Biochemist: The target is a zinc-ribbon domain-containing protein from Methanobrevibacter.

Target sequence: MIGFNYCINCGFKLNVDDNFCPNCGVKVGEDNSEVIMDDDFFLKYKIKIENLKEEYDLKVSKAIELIKKEFDPSEISYNDFISTLNNSNNIFYNNVEVALDITELSSNPSVKIKNELDNKINTLNEIIDKLEDFIDELIIHIAEGSEKEVKNLTKELDDLIDSVKDY

Starting minibinder sequence: NIFSNMSYYEKYEEKRSRRMINIIKLLVKKNGISADDPEYSEDTLKKMSYDELWKIVKELVAQ

Computed backbone of the complex, before any changes:
């Protein structure tokens, strides 16, 4: 096991031999309950998560608009795309809720809390990136009439969502 | 089908708004705005929608 630690005051990555954080100077391993590690620590994550929610919501609305433009609700492809978006919504918002709960229930930041929040942020960004790829393929399909690549992208989004469920 | 998105917002609507109000109060304090400012009072904020509260957050962050 590699013993990487992060400074409880500033989040800087520590070498295993550091007795003091090279970034902020606090002593490694002491109880620093009275030391303010960054007054904005949890606030920054809350705002970042809310920004990701807004970005995601806009992209979902765009995807739905494009699906309705190109596909009739009686088509199997329409139902597949809507089902995929519903699955994406469930995973995305469940991860948002867990992340926001962490920011609210935690009294003081720790390396473990920071790592978990960063992991949640990465998961949210990955879902948003895949949704953007899906939207791009919808735009190309509408412009060129190619149906093949939208189905491939739907599979990729489903595969990502399935892998995230293990968290 | 797309109602799953609306179901999330309905299920967590009060929690979402409370979270925004709490963020606004933190930003008011951080920006040095008076705690007595009626624009940011609990009674004023509680009457606002999530989208209105989020707009306030973005404005306070930009300060």
């Amino acid at each position: 096991m590699i013993g990487f630690n992060y400074c409880i005051n500033c989040g800087f990555k520590l070498n295993v031999d550091d007795n003091f954080c090279p970034n902020c100077g606090v002593k490694v391993g002491e109880d620093n309950s009275e030391v303010i590690m960054d007054d904005d620590f949890f606030l920054k994550y809350k705002i970042k998560i809310e920004n990701l929610k807004e970005e995601y919501d806009l992209k979902v609305s765009k995807a739905i608009e494009l699906i309705k433009k190109e596909f009739d609700p009686s088509e199997i492809s329409y139902n597949d795309f809507i089902s995929t978006l519903n699955n994406s919504n469930n995973i995305f918002y469940n991860n948002v809720e867990v992340a926001l709960d962490i920011t609210e229930l935690s009294s003081n930041p720790s390396v473990k809390i920071k790592n978990e929040l960063d992991n949640k942020i990465n998961t949210l960004n990955e879902i948003i990136d895949k949704l953007e790829d899906f939207i791009d393929e919808l735009i190309i399909h509408i412009a060129e009439g190619s149906e093949k690549e939208v189905k491939n992208l739907t599979k990729e989004l489903d595969d990502l969502i399935d892998s995230v469920k293990d968290y | 089908n797309i109602f799953s998105n609306m179901s999330y917002y309905e299920k967590y609507e009060e929690k979402r708004s409370r979270r925004m109000i709490n963020i606004i109060k933190l930003l008011v304090k951080k920006n040095g705005i008076s705690a007595d400012d009626p624009e940011y009072s609990e009674d004023t904020l509680k009457k606002m929608s999530y989208d209105e509260l989020w707009k306030i957050v973005k404005e306070l962050v930009a300060q």

Structural biologist: All structures here are modelled, and their binding effects are predicted rather than measured.

Biochemist: What does K15A/R19K do to the binder?

Structural biologist: Predicted affinity falls sharply. On binder helix 1, K15 and R19 form salt bridges with target E97 and D101, and R19 also reaches L100 and E104. Alanine removes a charge and lysine lacks arginine's broad hydrogen-bonding group, probably weakening the hold on this acidic patch. The variant cannot be placed reliably.

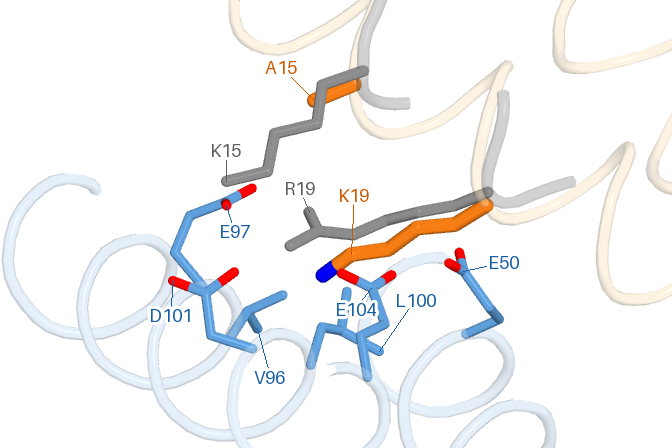
K15A/R19K overlaid on the reference pose, with old side chains gray, new ones orange, and target residues including E97, D101 and E104 blue. Only one of the repeated predictions is pictured each time, with dashes for its possible hydrogen bonds; the text goes by what most predictions agree on, which may be fewer bonds.

Biochemist: And K15Y/I23A?

Structural biologist: It ranks far lower, with no dependable binding geometry. Tyrosine cannot replace K15's salt bridges, and alanine shortens a helix 1 side chain that rests against target K46. Either could be responsible.

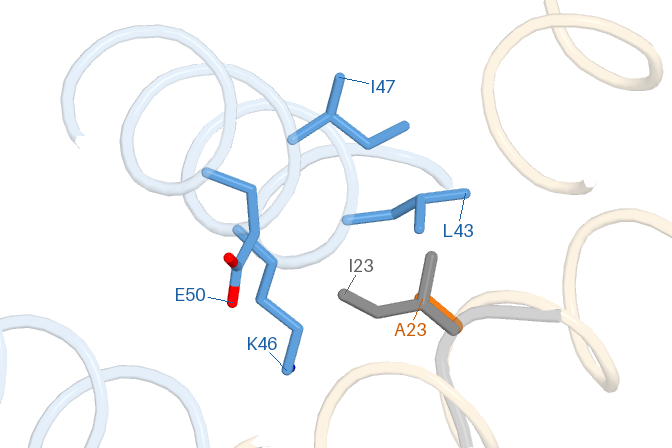
I23A overlaid on the reference pose, near target L43, K46, I47 and E50.

Biochemist: How about R19I/L26I/K30M?

Structural biologist: The calculation strongly disfavors it. Binder L26 originally touches target L43, while K30 pairs with target D40. The new contacts are uncertain, but removing the charges of both R19 and K30 plausibly hurts against so acidic a surface.

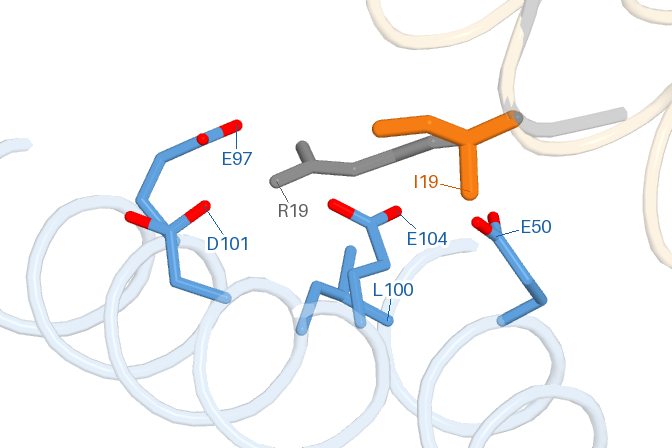
R19I overlaid on the reference pose, near target E97, L100, D101 and E104.

Biochemist: What happens with S4N/Y9N/I23V?

Structural biologist: Predicted binding is greatly reduced. In the reference, binder loop residue S4 touches target N86, and Y9 hydrogen-bonds to target D57 and Y93. Shorter side chains at 9 and 23 may fall short of their partners, though the pose is too uncertain to tell.

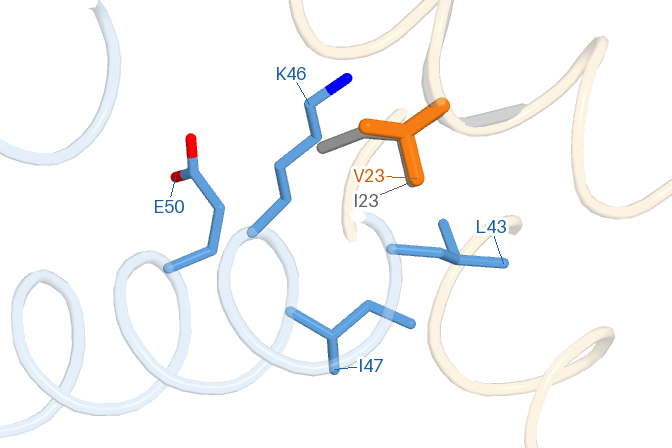
I23V with target L43, K46, I47 and E50.

Biochemist: And I2V/S4P, in the N-terminal loop?

Structural biologist: Predicted binding is essentially unchanged, so the starting design stays the reference. Valine gives up I2's packing against target I64 and I82 and only grazes N86, while proline trades target N86 for a glancing contact with N89. The original contacts seem dispensable.

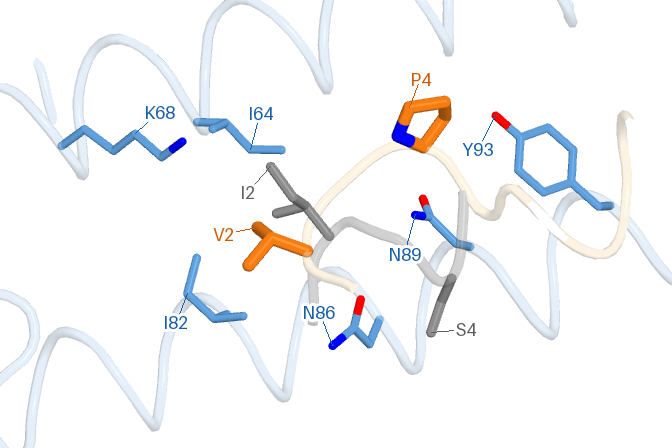
I2V/S4P with target I64, I82, N86 and N89.

Biochemist: What about S4V/Y8R/Y9S?

Structural biologist: It ranks lower. V4 keeps target N86 and adds packing and a backbone hydrogen bond to N89. However, R8 merely brushes target Y93, where Y8 lay against Y93 and hydrogen-bonded to E97, and S9 loses Y9's hydrogen bonds. Replacing both tyrosines may outweigh the loop's gain.

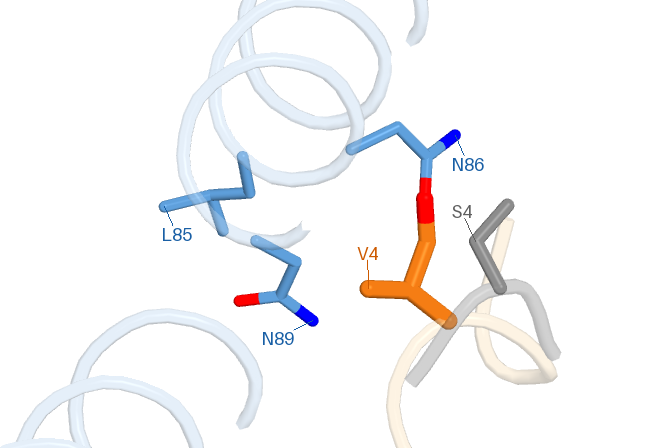
S4V with target L85, N86 and N89.

Biochemist: How does K15R/I23Q fare?

Structural biologist: It is a much poorer predicted binder, without a trustworthy pose. Arginine keeps the charge facing target E97 and D101 but changes its shape, while glutamine makes the contact with target K46 polar. Their effects cannot be separated.

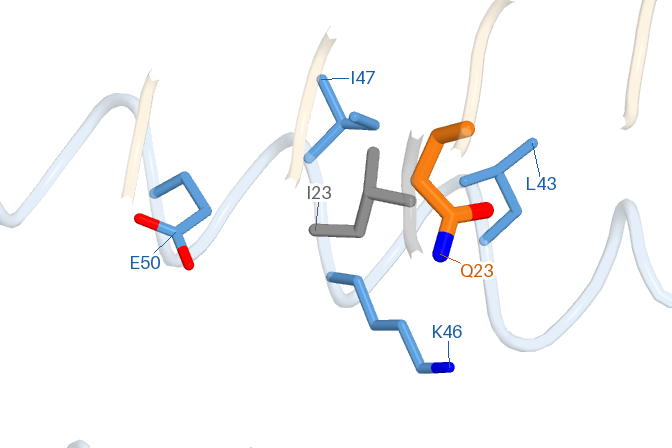
I23Q with target L43, K46, I47 and E50.

Biochemist: And S4Q/N5Y/M20K?

Structural biologist: Predicted affinity drops steeply. Binder S4 and N5 originally meet target N86, N89 and Y93, and M20 lies against target E50. Lysine might seem a natural partner for that glutamate, but no reliable pose emerges to explain the result.

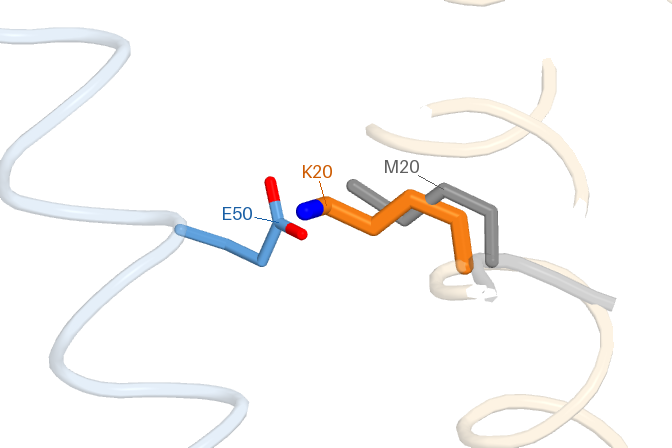
M20K overlaid on the reference pose, beside target E50.

Biochemist: What does Y8K/R16Y/I23W give?

Structural biologist: A far lower ranking. K8 loses Y8's contacts, while Y16 removes a positive charge near target K53 and leans on E97. W23 spreads across target L43, K46, E50 and L100. The binder shifts, and its L27 leaves target I47, so tryptophan may be too bulky here.

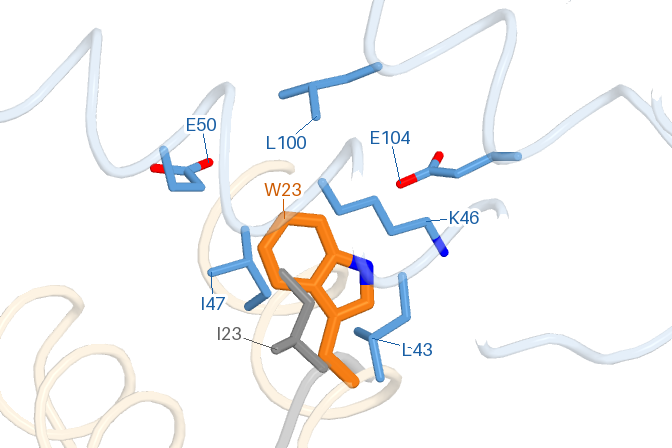
I23W with target L43, K46, E50 and L100.

Biochemist: And I2V/Y12R?

Structural biologist: It is heavily disfavored, and its placement is unresolved. I2V was tolerated alongside S4P, so suspicion falls on Y12R, which replaces a ring resting on target E97 and adds charge near binder K15 and R16.

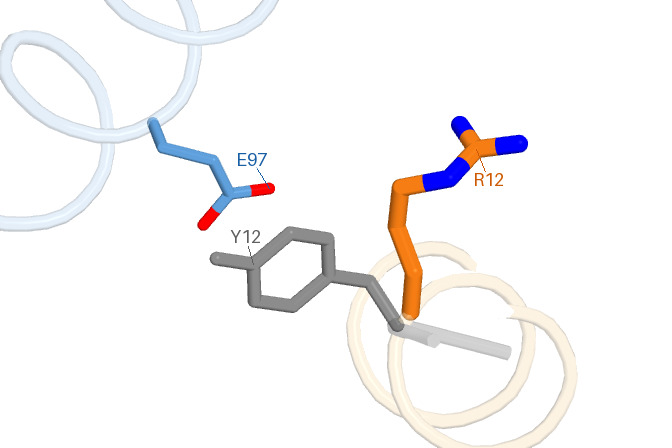
Y12R overlaid on the reference pose, beside target E97.

Biochemist: How about S4V/I23M/L26Q?

Structural biologist: Predicted affinity rises, and this becomes the reference. Where I23 touched target K46, M23 also reaches L43, I47 and E50. V4 and Q26 keep their predecessors' contacts with target N86 and L43, respectively, though binder L27 loses target I47. Flexible methionine plausibly fits these nonpolar residues and the carbon stems of the charged ones, but its contribution is not isolated.

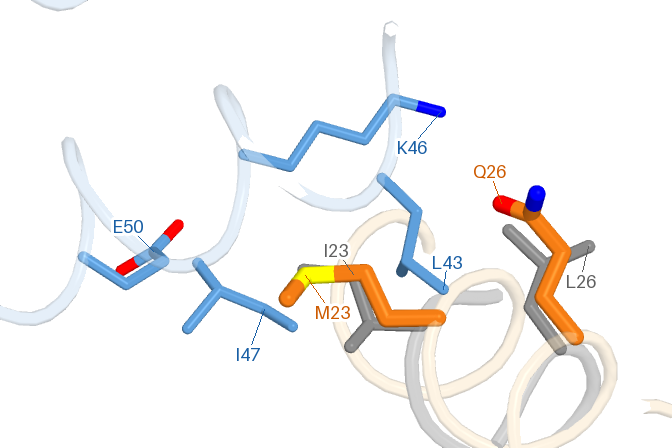
I23M/L26Q with target L43, K46, I47 and E50.

Biochemist: What happens with Y8F/M23E/Y50I?

Structural biologist: Predicted binding is sharply reduced, and the geometry is uncertain. The mutations remove the hydroxyls that link Y8 to target E97 and Y50, on binder helix 3, to target E50. Glutamate at 23 also puts a negative charge beside target L43, I47 and E50, a likely mismatch.

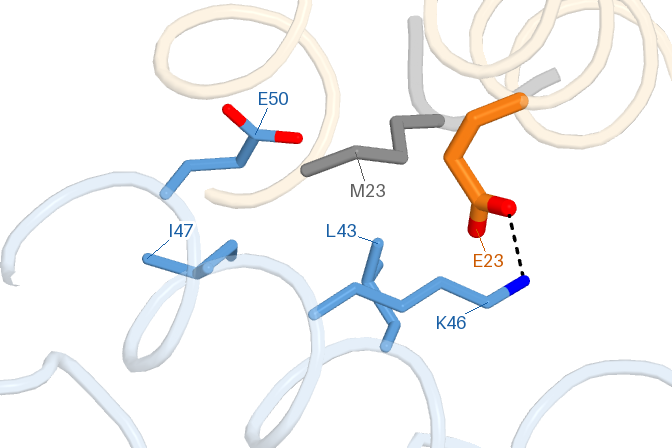
M23E with target L43, K46, I47 and E50.

Biochemist: And N1H/Y9Q?

Structural biologist: It ranks about level and is not carried forward. The pose shifts, H1 loses N1's faint contact with target I82, and Q9 loses the hydrogen bonds to target D57 and Y93. Apparently Y9 is not essential.

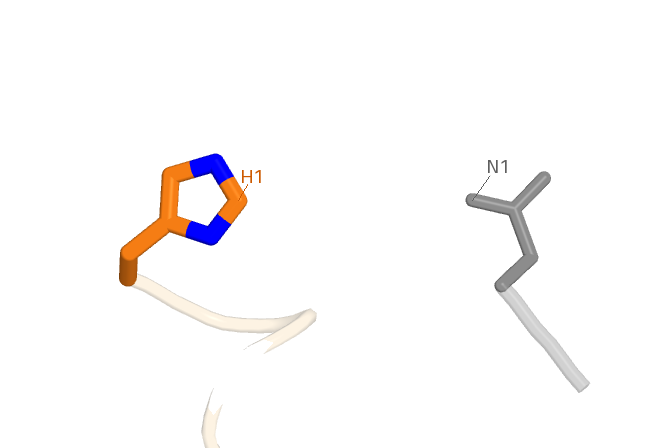
N1H, with the old binder overlaid on the new pose and no target residue close enough to draw.

Biochemist: What about Y8W/R19K/K30H?

Structural biologist: Predicted affinity falls a long way. K19 keeps the salt bridge to target D101 but loses those to E97 and E104, along with the L100 packing. W8 retains target Y93 but not E97, and H30 hydrogen-bonds to target D40 in place of a salt bridge. Binder R16 gains a salt bridge to target E50, apparently too little to offset the thinner charge network.

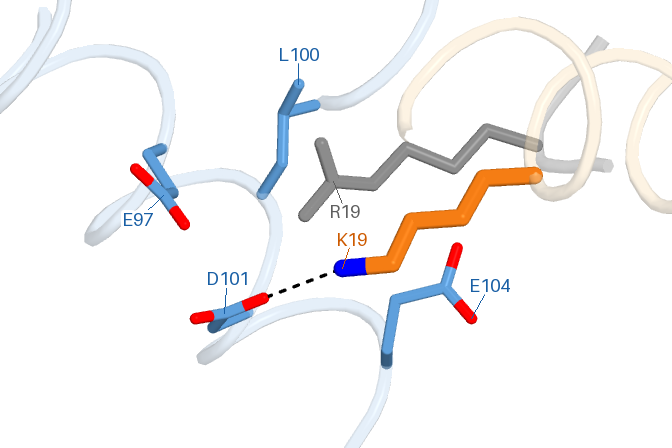
R19K with target E97, L100, D101 and E104.

Biochemist: How does V4P/Y8F/V61A fare?

Structural biologist: Predicted binding hardly changes, and the reference stands. P4 and F8 make no lasting target contact, and A61, on helix 3, only skims target I47, where valine packed. So even Y8's hydrogen bond to target E97 seems expendable.

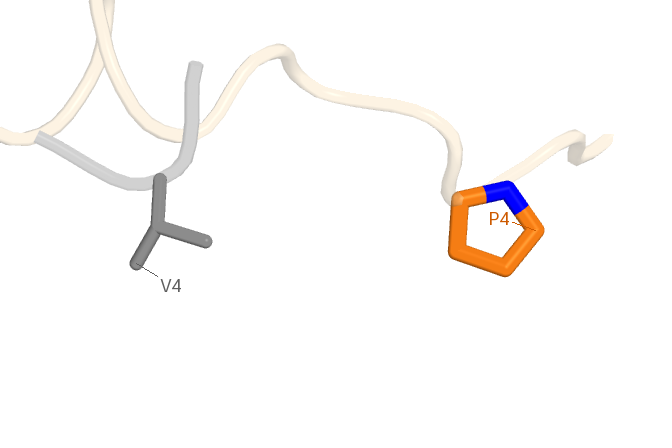
V4P, with the old binder overlaid on the new pose and no target residue within drawing range.

Biochemist: And F3Y/R16Q?

Structural biologist: It is a better predicted binder and becomes the reference. R16 sat close to the like charge of target K53, whereas neutral Q16 hydrogen-bonds to both K53 and E97. Binder Y9 gains packing against target K53 and D57, while Y12 leaves target E97. Y3 just brushes target N86, where F3 had no stable contact, so relief of repulsion is the likelier explanation, though unproven.

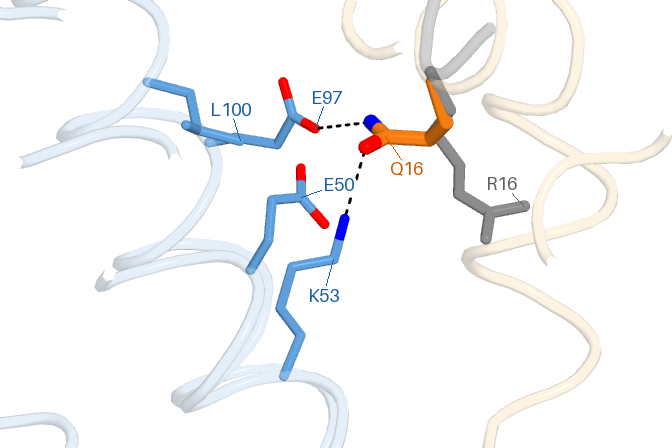
R16Q with target E50, K53, E97 and L100.

Biochemist: What does I2S/Y8M do?

Structural biologist: It ranks far lower. S2 touches target Y78, where I2 had no persistent partner. M8 abandons target Y93 and E97 and only grazes N94, and binder Y9 loses target D57. Similar losses were tolerated in V4P/Y8F/V61A, so the contacts do not fully explain this drop.

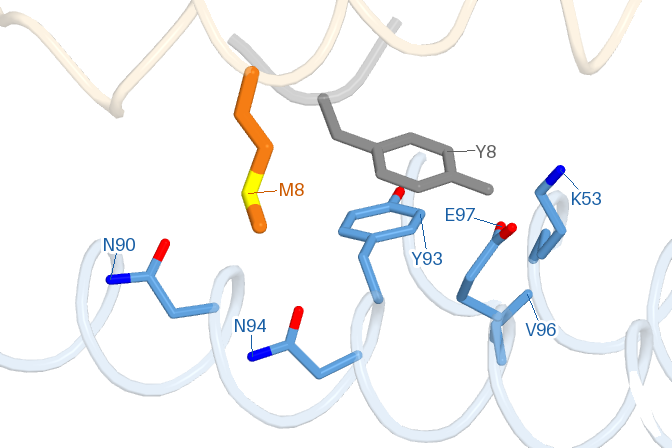
Y8M with target Y93, N94 and E97.

Biochemist: Which design is best overall?

Structural biologist: The one carrying F3Y/S4V/R16Q/I23M/L26Q, which ranks far above the start and has a confidently modelled interface.

Its sequence: NIYVNMSYYEKYEEKQSRRMINMIKQLVKKNGISADDPEYSEDTLKKMSYDELWKIVKELVAQ

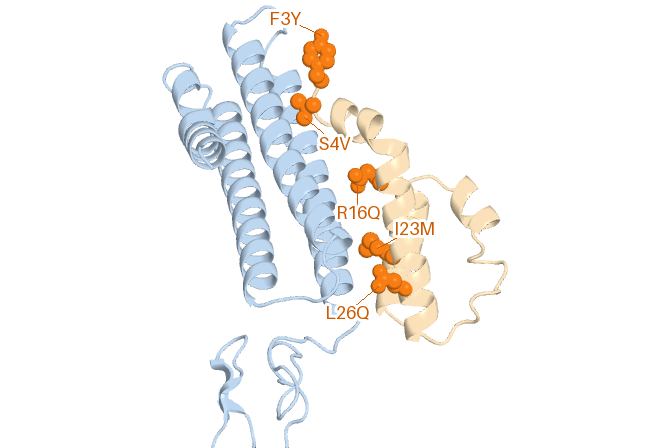
The final complex, with the target pale blue, the binder pale orange and side chains that differ from the start as orange spheres.

Biochemist: So what does this target want from a binder?

Structural biologist: The predictions favor positive side chains aimed at its acidic residues: binder K15 and R19 at the target's E97, D101 and E104 patch, and K30 at target D40. Binder position 16, beside target K53, seems better served by a neutral hydrogen-bonding residue. At 23 they favor flexible, nonpolar methionine against target L43, K46, I47 and E50.

Binder M20, Y50, W54 and K58 cover the area around target E50 and E54, though their individual importance is untested. Binder Y8 and Y9 meet the region around target Y93, and each can be replaced in some combinations. The N-terminal loop also tolerates several changes.

The calculation disfavors variants that replace K15 or R19, even with the same charge, or make position 23 small, polar or very bulky. Because the mutations always come in groups, these preferences remain inferences.